Reshaping a minibinder against a DUF2019 domain-containing protein

Our starting design is a largely helical, 77-residue minibinder that rests mainly its third and fourth helices against the target, a DUF2019 domain-containing protein from Micrococcaceae. Every structure and binding change here is a computational prediction, not an observation.

The target: MNPDDLRMWTNAYVVELEATDSIPLASDTRARRWNKHVHRMQRAQLELRKSPAGRAAITAMIAHPVPTVAQWSAAHSLFWAESEARTYLTALASSGGVGALEAKMVLREFDVGRLQMDSEPKHL

The starting binder: MDKLEEFVEKLKEEIKEKVKEGNEEEVEKALEEKKEEIKNFDKGSWMPGFMPGIEDLEEAFEYFLKNLAKYILEKLK

Predicted complex (target, then binder):
């Protein structure tokens, strides 16, 4: 992957995930807006996971200060950086806070071989 | 006990008849009757969006309920 594409897809990955946190809970368009951002993030993830540099860029996002970015990137990184991803998700699962139940679910699905993170997004 | 664990224990108590039966599908159905309460759970967001591989919020919620049923029954840790 060339450096310009790496920057573009990495920025899209982060920006779209941050945008899901900005949707007001009471918004009657929440599902539509969430779905749009997640579709765009998924496109970026599919491009990034094709190369070692893109996979490393996602794994670096585990340290991101926005929890949603860290959580999604840890889930994605299970497939190429299992030790680091598992460390993050296990800590989250034990925290009892926001995202803890989801982390338990993601780890369980990964452990039993049911977790899928490579589906093609719908084109909007 | 944090707010999430307290909420899960409340749900378990409210549906304890179905939990005693141990049937995942019946527990999931009982949770669907509580879906408004689950969707409105604390922090202004009913669910963090990192359920991977799912790009539709309502589908992610359905997946979350299936896993919550399993978690309540403690069969798949």
């Amino acid at each position: 992957m060339n450096p310009d594409d790496l920057r573009m897809w990495t920025n899209a990955y982060v920006v779209e995930l941050e945008a899901t946190d900005s949707i007001p809970l009471a918004s009657d368009t929440r599902a539509r807006r969430w779905n749009k951002h997640v579709h765009r993030m998924q496109r970026a993830q599919l491009e990034l996971r094709k190369s070692p540099a893109g996979r490393a860029a996602i794994t670096a996002m585990i340290a991101h200060p926005v929890p949603t970015v860290a959580q999604w990137s840890a889930a994605h990184s299970l497939f190429w950086a299992e030790s680091e991803a598992r460390t993050y998700l296990t800590a989250l699962a034990s925290s009892g806070g926001v995202g803890a139940l989801e982390a338990k679910m993601v780890l369980r699905e990964f452990d039993v071989g049911r977790l899928q993170m490579d589906s093609e997004p719908k084109h909007l | 006990m944090d707010k999430l664990e307290e909420f899960v224990e409340k749900l378990k108590e409210e549906i304890k008849e179905k939990v005693k039966e141990g049937n995942e599908e019946e527990v999931e159905k009982a949770l669907e009757e509580k879906k408004e309460e689950i969707k409105n759970f604390d922090k202004g967001s009913w669910m963090p969006g990192f359920m991977p591989g799912i790009e539709d919020l309502e589908e992610a919620f359905e997946y979350f309920l299936k896993n919550l049923a399993k978690y309540i029954l403690e069969k798949l840790k």

On the binder's third helix, Phe50 nestles among target residues including Trp72, Leu92 and Val106, while Pro52 meets target Ala75, Val106, Leu115 and Met117. On the fourth, Phe64 covers target Leu101, Glu102 and Met105. Each candidate mutates the best binder so far, which we call the parent.

What is your call on Gly44Leu: keep, cut, or indifferent? Indifferent; predicted binding is flat. The loop glycine only grazes target Leu25, and leucine adds just a brush with target Val98, apparently finding little to bury itself against. The parent stays.

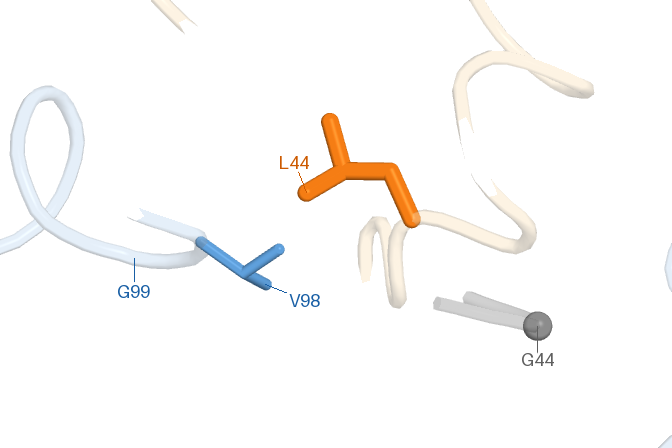
Gly44Leu, with the old residue in gray, the new in orange, and target Val98 and Gly99 in blue. In every panel, a dashed line is a polar contact in that particular model; a bond that most other predictions lack is treated as absent in the text.

True or false: Leu4Trp, Phe50Trp and Asp56Lys together make a weaker binder? True, predicted binding weakens, and we retain the parent. There, Phe50 is well surrounded, while first-helix Leu4 and loop Asp56 only skim the target. The candidate cannot be placed reliably, so contacts cannot explain the loss.

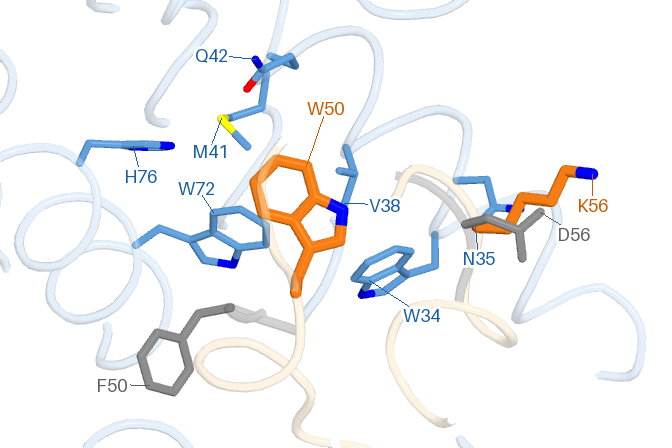
Phe50Trp and Asp56Lys overlaid on the parent's pose, with target Trp34, Asn35, Gln42 and Trp72.

Can you tell me whether Gly49Val, Phe50Ala and Asp56Phe affect binding? They seem to: modelled binding weakens, so none is kept. In the parent, Gly49 hydrogen-bonds through its backbone to target Trp72, beside the Phe50 ring. Removing that ring could cost packing, but the mutations come together and the new pose is uncertain.

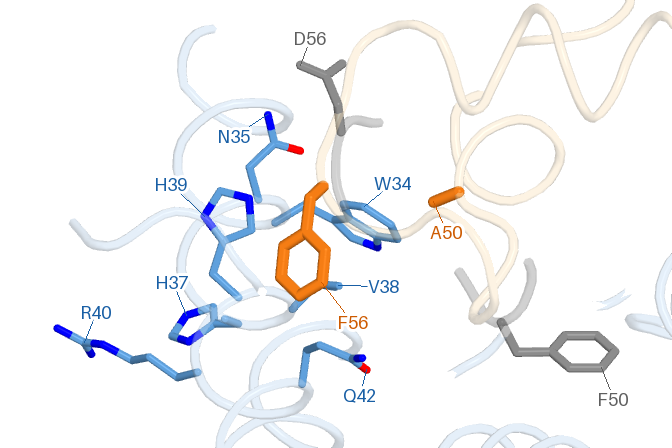
Phe50Ala and Asp56Phe overlaid on the parent's pose, with target Trp34, Asn35, Val38 and His39.

Does binding rise after Pro48Val, Phe50Trp and Leu76Ile? Yes, it is predicted to rise, and this becomes the parent. Trp50 retains phenylalanine's contacts with target Gln71, Trp72 and Glu102 but gives up the others. Nearby Val48 brushes target Glu102, where proline had no lasting contact, and position 76 in the binder's tail stays clear of the interface. These contacts offer no obvious reason for the gain, and no one mutation can claim it.

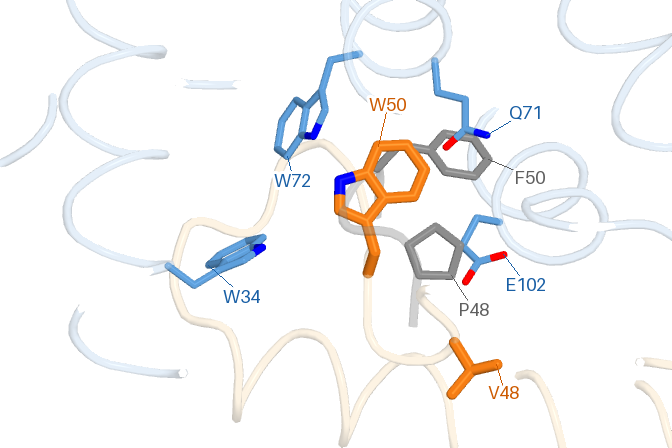
Phe50Trp and Pro48Val, with target Trp34, Gln71, Trp72 and Glu102.

Keep, cut, or indifferent: what do you say to Pro52Ile? Keep; predicted binding improves greatly, giving us a new parent. Proline lies against target Trp72, Ala75, Val106 and Met117. Isoleucine instead meets target Glu109 and Arg114, and its backbone hydrogen-bonds to target Gln116. The whole binder shifts, bringing its Leu4 against target Gly96 and Gly97. Proline restricts the backbone and lacks an amide hydrogen, so replacing it plausibly permits this new seating.

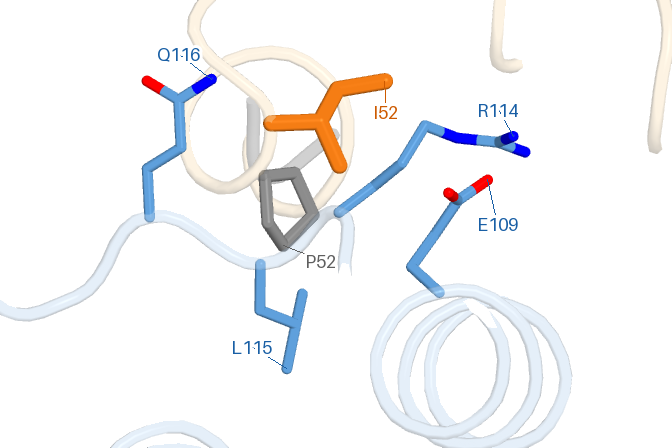
Pro52Ile, with target Glu109, Arg114, Leu115 and Gln116.

True or false: Asn40Glu with Ser45Ile weakens binding? False, computed binding strengthens, and both carry forward. On the second helix, position 40 gives up packing with target Leu25 and a hydrogen bond to target Arg30. In the following loop, Ile45 grazes that arginine as well as target Glu102, which serine also brushed. Binder Asp42 gains a backbone hydrogen bond to the arginine and binder Val48 reaches target Val106, so the benefit may be indirect.

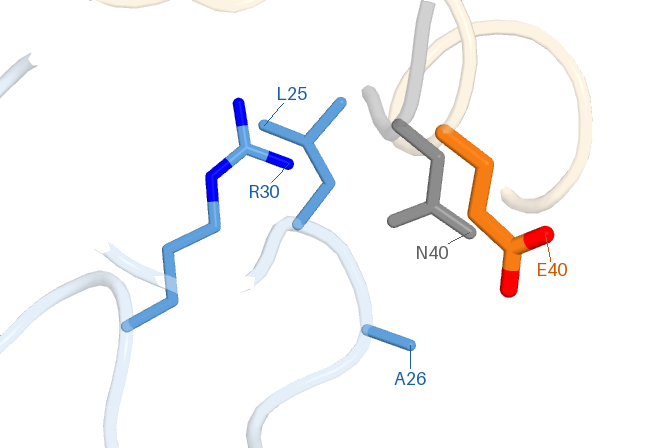
Asn40Glu, with target Leu25, Ala26 and Arg30.

Do Asp42Tyr, Trp46Leu and Asn67Glu affect binding? They seem to: predicted binding drops sharply, and the parent stands. Tyr42 loses the backbone bond to target Arg30, and the smaller Leu46 keeps target Ala31 and Trp34 but lets go of that arginine. On the fourth helix, Glu67 turns a hydrogen bond with target Arg108 into a salt bridge. The loosened loop may outweigh that gain.

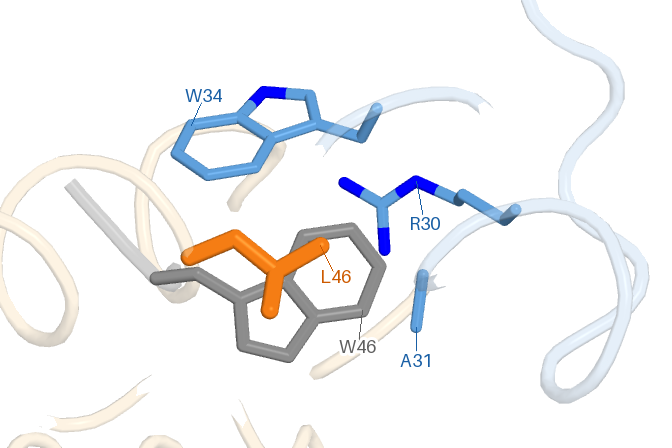
Trp46Leu, with target Arg30, Ala31 and Trp34.

Does binding rise with Glu5Gly and Phe64Tyr? No, it stays flat in the model, and neither is adopted. Gly5 loses the first-helix glutamate's contact with target Gly96, while Tyr64 holds target Leu101 but no longer Glu102 or Met105. The contacts do not explain why these losses cost so little.

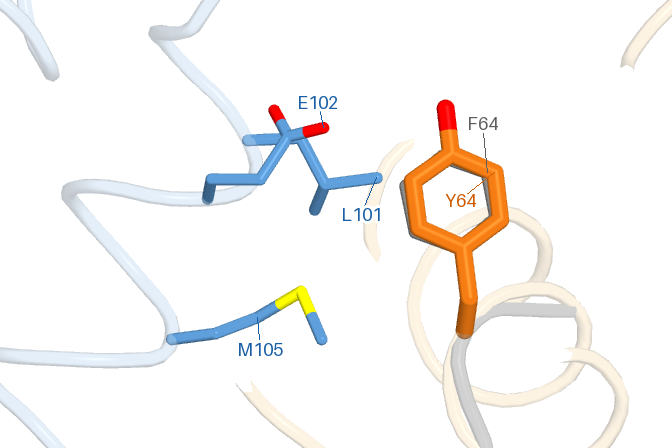
Phe64Tyr, with target Leu101, Glu102 and Met105.

Your call on Glu40Phe with Ile45Gln: keep, cut, or indifferent? Cut; predicted binding worsens. Phe40 settles against target Ala26, which glutamate only grazed, and Gln45 skims target Arg30 and Glu102 much as isoleucine did. The cost may lie elsewhere, since binder Lys43, Leu57 and Tyr63 all lose packing.

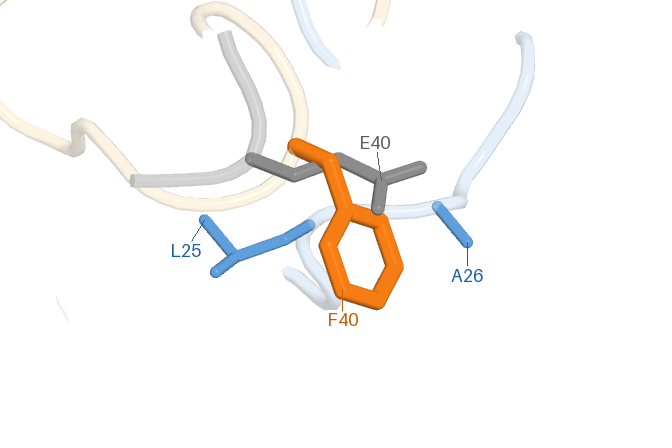
Glu40Phe, with target Leu25 and Ala26.

True or false: Leu4Glu with Gly44Thr makes a weaker binder? True, much weaker by prediction, so we discard it. Leu4 had a backbone hydrogen bond with target Gly96 and rested on target Gly97; Glu4 loses both and approaches the like-charged target Glu102. Thr44 hydrogen-bonds to that same glutamate, which glycine only brushed, but binder Lys39 and Asp42 lose their backbone bonds to target Arg30. Either mutation could be responsible.

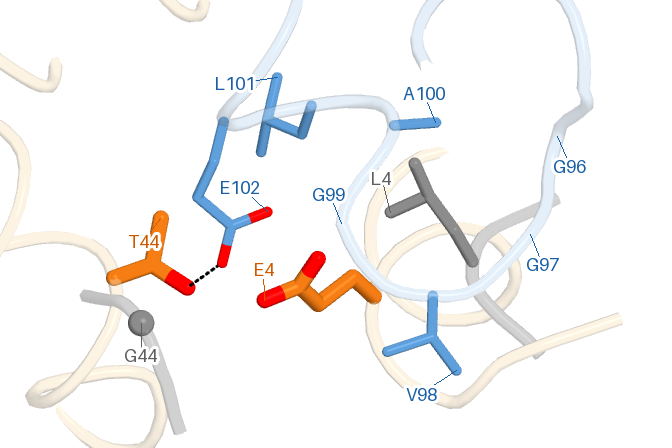
Leu4Glu and Gly44Thr, with the target stretch from Gly96 to Glu102.

Would you say Lys43Tyr, Trp46Glu and Glu74Asp affect binding? They don't appear to in the prediction, and the parent remains. Tyr43 forfeits a salt bridge with target Asp21, and Asp74, in the tail, forfeits one with target Lys104. Glu46 gives up some of tryptophan's packing but stays against target Trp34 and forms a salt bridge with target Arg30, which perhaps compensates.

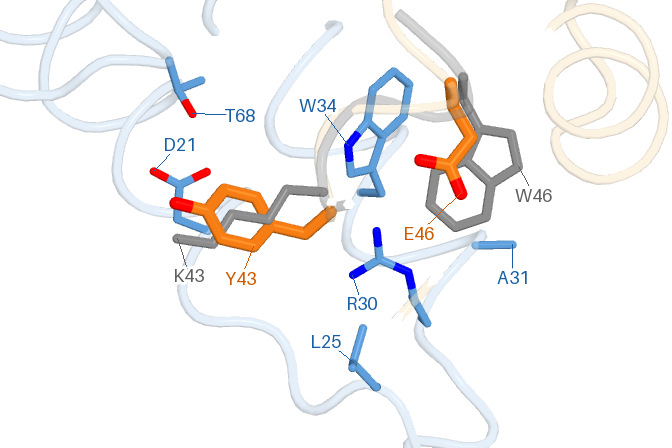
Lys43Tyr and Trp46Glu, with target Asp21, Leu25, Arg30 and Trp34.

Does binding rise after Gly44Ala and Glu74Asp? No, computed binding falls steeply, and both are dropped. Ala44 presses on target Glu102, Asp74 switches its salt bridge from target Lys104 to Arg108, and the backbone bonds to target Arg30 vanish, although binder Asp42 gains a salt bridge there. Perhaps this loop now prefers a flexible glycine. But leucine was tolerated before the pose shifted, and alanine is not tested alone.

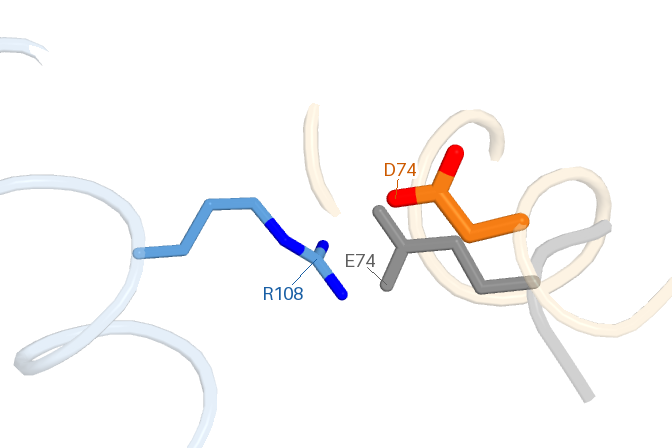
Glu74Asp, with target Arg108.

Keep, cut, or indifferent for Lys70Leu with Tyr71Arg? Cut; predicted binding is far worse. On the fourth helix, Leu70 removes a positive charge near target Arg108 but finds no partner. Arg71 abandons tyrosine's packing against target Leu101 and sits near target Lys104, so the pair seems to swap one repulsion for another while losing a hydrophobic contact.

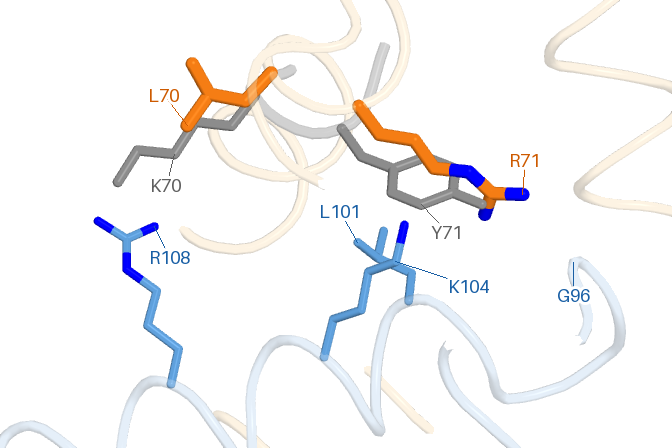
Tyr71Arg and Lys70Leu, with target Leu101, Lys104 and Arg108.

True or false: Asp42Phe weakens binding? False, modelled binding strengthens, and this is our new parent. Phe42 preserves the backbone bond to target Arg30 and removes a negative charge near target Glu102, while binder Ile45 settles onto the arginine. The ring gains no packing of its own, so relief of repulsion is a likely reason. Tyrosine also removed that charge earlier, but its two companion mutations may have masked any benefit.

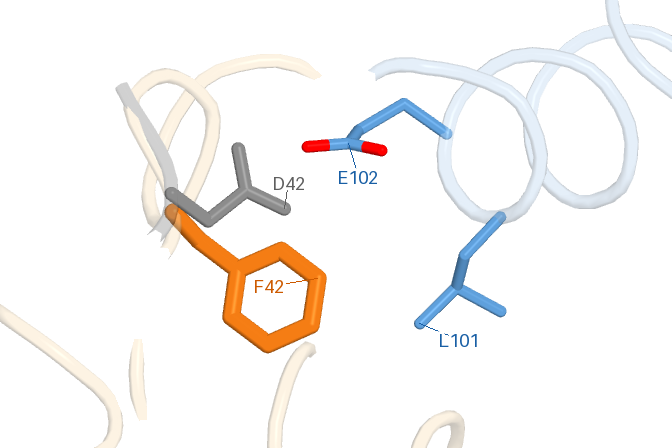
Asp42Phe, with target Leu101 and Glu102.

Do Asp2Thr, Ile45Glu and Met47Asn change how the binder binds? They seem to: predicted binding weakens greatly, and we keep the parent. Thr2 turns a faint touch on target Gly96 into a hydrogen bond, but Glu45 leaves target Arg30. On the third helix, Asn47 trades methionine's packing against target Trp72 and Glu102 for hydrogen bonds to target Thr20 and Trp34. The binder shifts, and the new polar contacts apparently cannot replace what is lost.

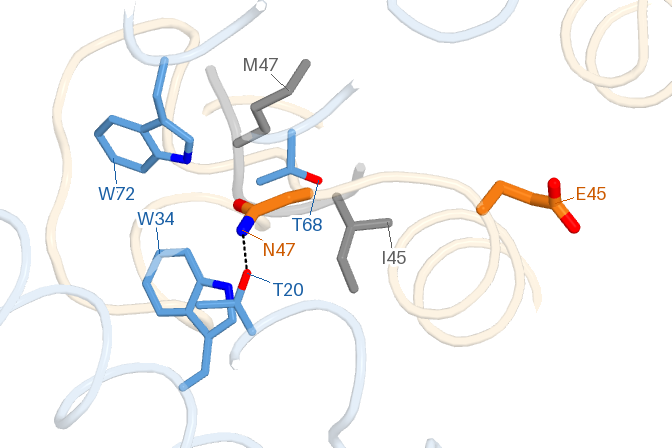
Met47Asn and Ile45Glu, with target Thr20, Trp34, Thr68 and Trp72.

Does binding rise with Lys3Asp, Ile52Phe and Lys77Trp? No, it is expected to fall, so the parent holds. Asp3 gains a backbone bond with target Gly96, and terminal Trp77 exchanges one with target Lys104 for packing there. Phe52 reaches target Met105 and Val106 but loses target Arg114 and the backbone bond to Gln116. The bonds to target Arg30 also go, suggesting that added bulk disturbs the fit.

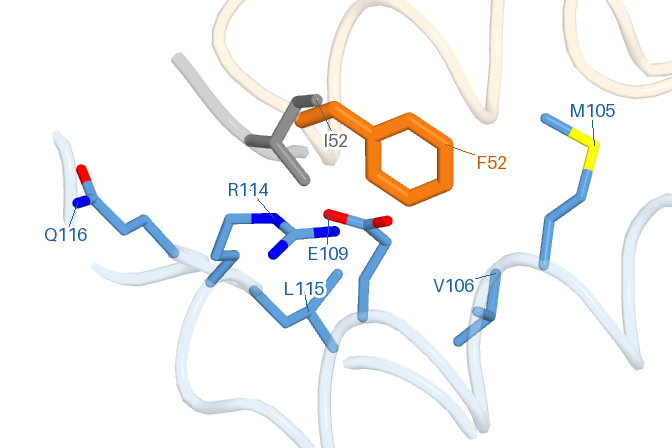
Ile52Phe, with target Met105, Val106, Glu109, Arg114, Leu115 and Gln116.

What is your call on Ile45Gln alone: keep, cut, or indifferent? Cut; computed binding worsens. Isoleucine lies against target Arg30, whereas glutamine hydrogen-bonds to target Thr20, Asp21 and Trp34, and binder Lys39 and Phe42 lose their backbone bonds to the arginine. A nonpolar side chain probably helps seat this loop, which could also account for the earlier loss alongside Glu40Phe.

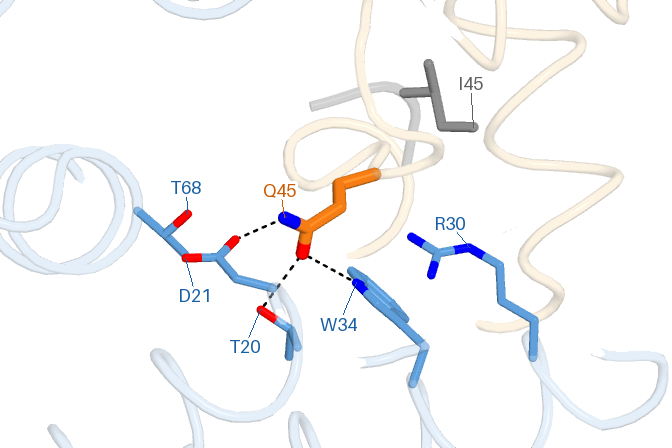
Ile45Gln, with target Thr20, Asp21, Arg30 and Trp34.

True or false: Glu40Leu makes a weaker binder? False; predicted binding barely shifts, and glutamate stays. Leucine keeps the contact with target Ala26 and adds target Leu25. That looks like a sensible hydrophobic match, yet this position seems to contribute little.

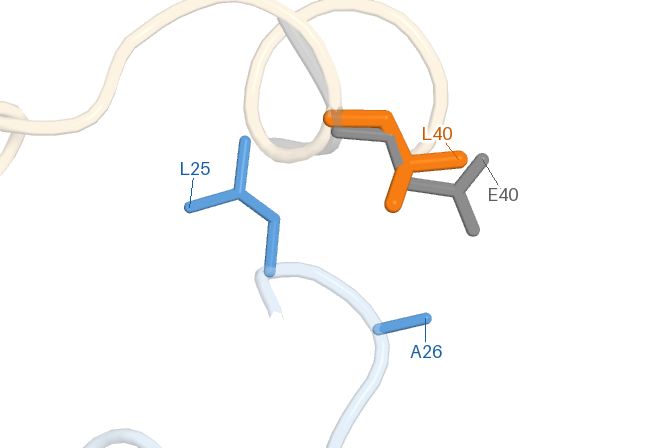
Glu40Leu, with target Leu25 and Ala26.

Can you tell me whether Phe64Arg affects binding? It seems to: modelled binding weakens severely, and the mutation is rejected. Arginine forms a salt bridge with target Glu102 but surrenders the ring's packing across target Leu101, Glu102 and Met105, and the loop region's bonds to target Arg30 disappear. Since a candidate with tyrosine here held level, this patch probably prefers an aromatic ring to a charge.

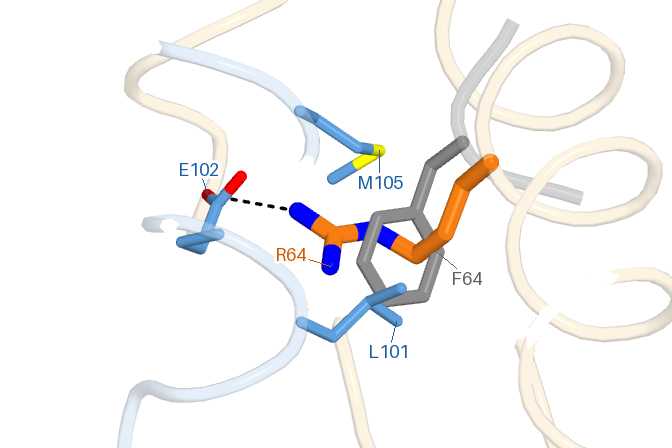
Phe64Arg, with target Leu101, Glu102 and Met105.

The best design is therefore the parent formed by Asp42Phe, which also carries Asn40Glu, Ser45Ile, Pro48Val, Phe50Trp, Pro52Ile and Leu76Ile. It is predicted to bind far better than the start, with a confidently modelled interface.

Its sequence: MDKLEEFVEKLKEEIKEKVKEGNEEEVEKALEEKKEEIKEFFKGIWMVGWMIGIEDLEEAFEYFLKNLAKYILEKIK

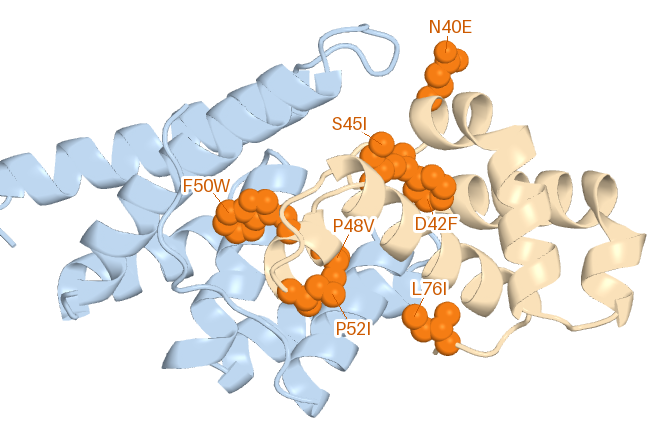
The final complex, with the target in pale blue, the binder in pale orange, and side chains that differ from the start as orange spheres.

So what does this target want? The predictions favor a hydrophobic third helix, with binder Met47, Trp50 and Met51 around target Trp72, and Val48 against target Met105 and Val106. They especially favor isoleucine over proline at binder position 52, with a backbone bond to target Gln116. On the fourth helix, they favor aromatic rings at 64 and 71 over target Leu101, flanked by hydrogen bonds from binder Tyr63 and Asn67 to target Glu109 and Arg108. In the binder loop facing target Arg30, they favor uncharged phenylalanine at 42, nonpolar isoleucine at 45 and, less certainly, glycine at 44, while nearby position 40 is more forgiving.

They disfavor placing like charges beside target Glu102 or, more tentatively, Lys104, and trading the packing at binder positions 45 and 64 for polar contacts. Most candidates that lose the backbone bonds to target Arg30 also fare worse, so the predictions favor preserving those bonds over adding a new contact at their expense.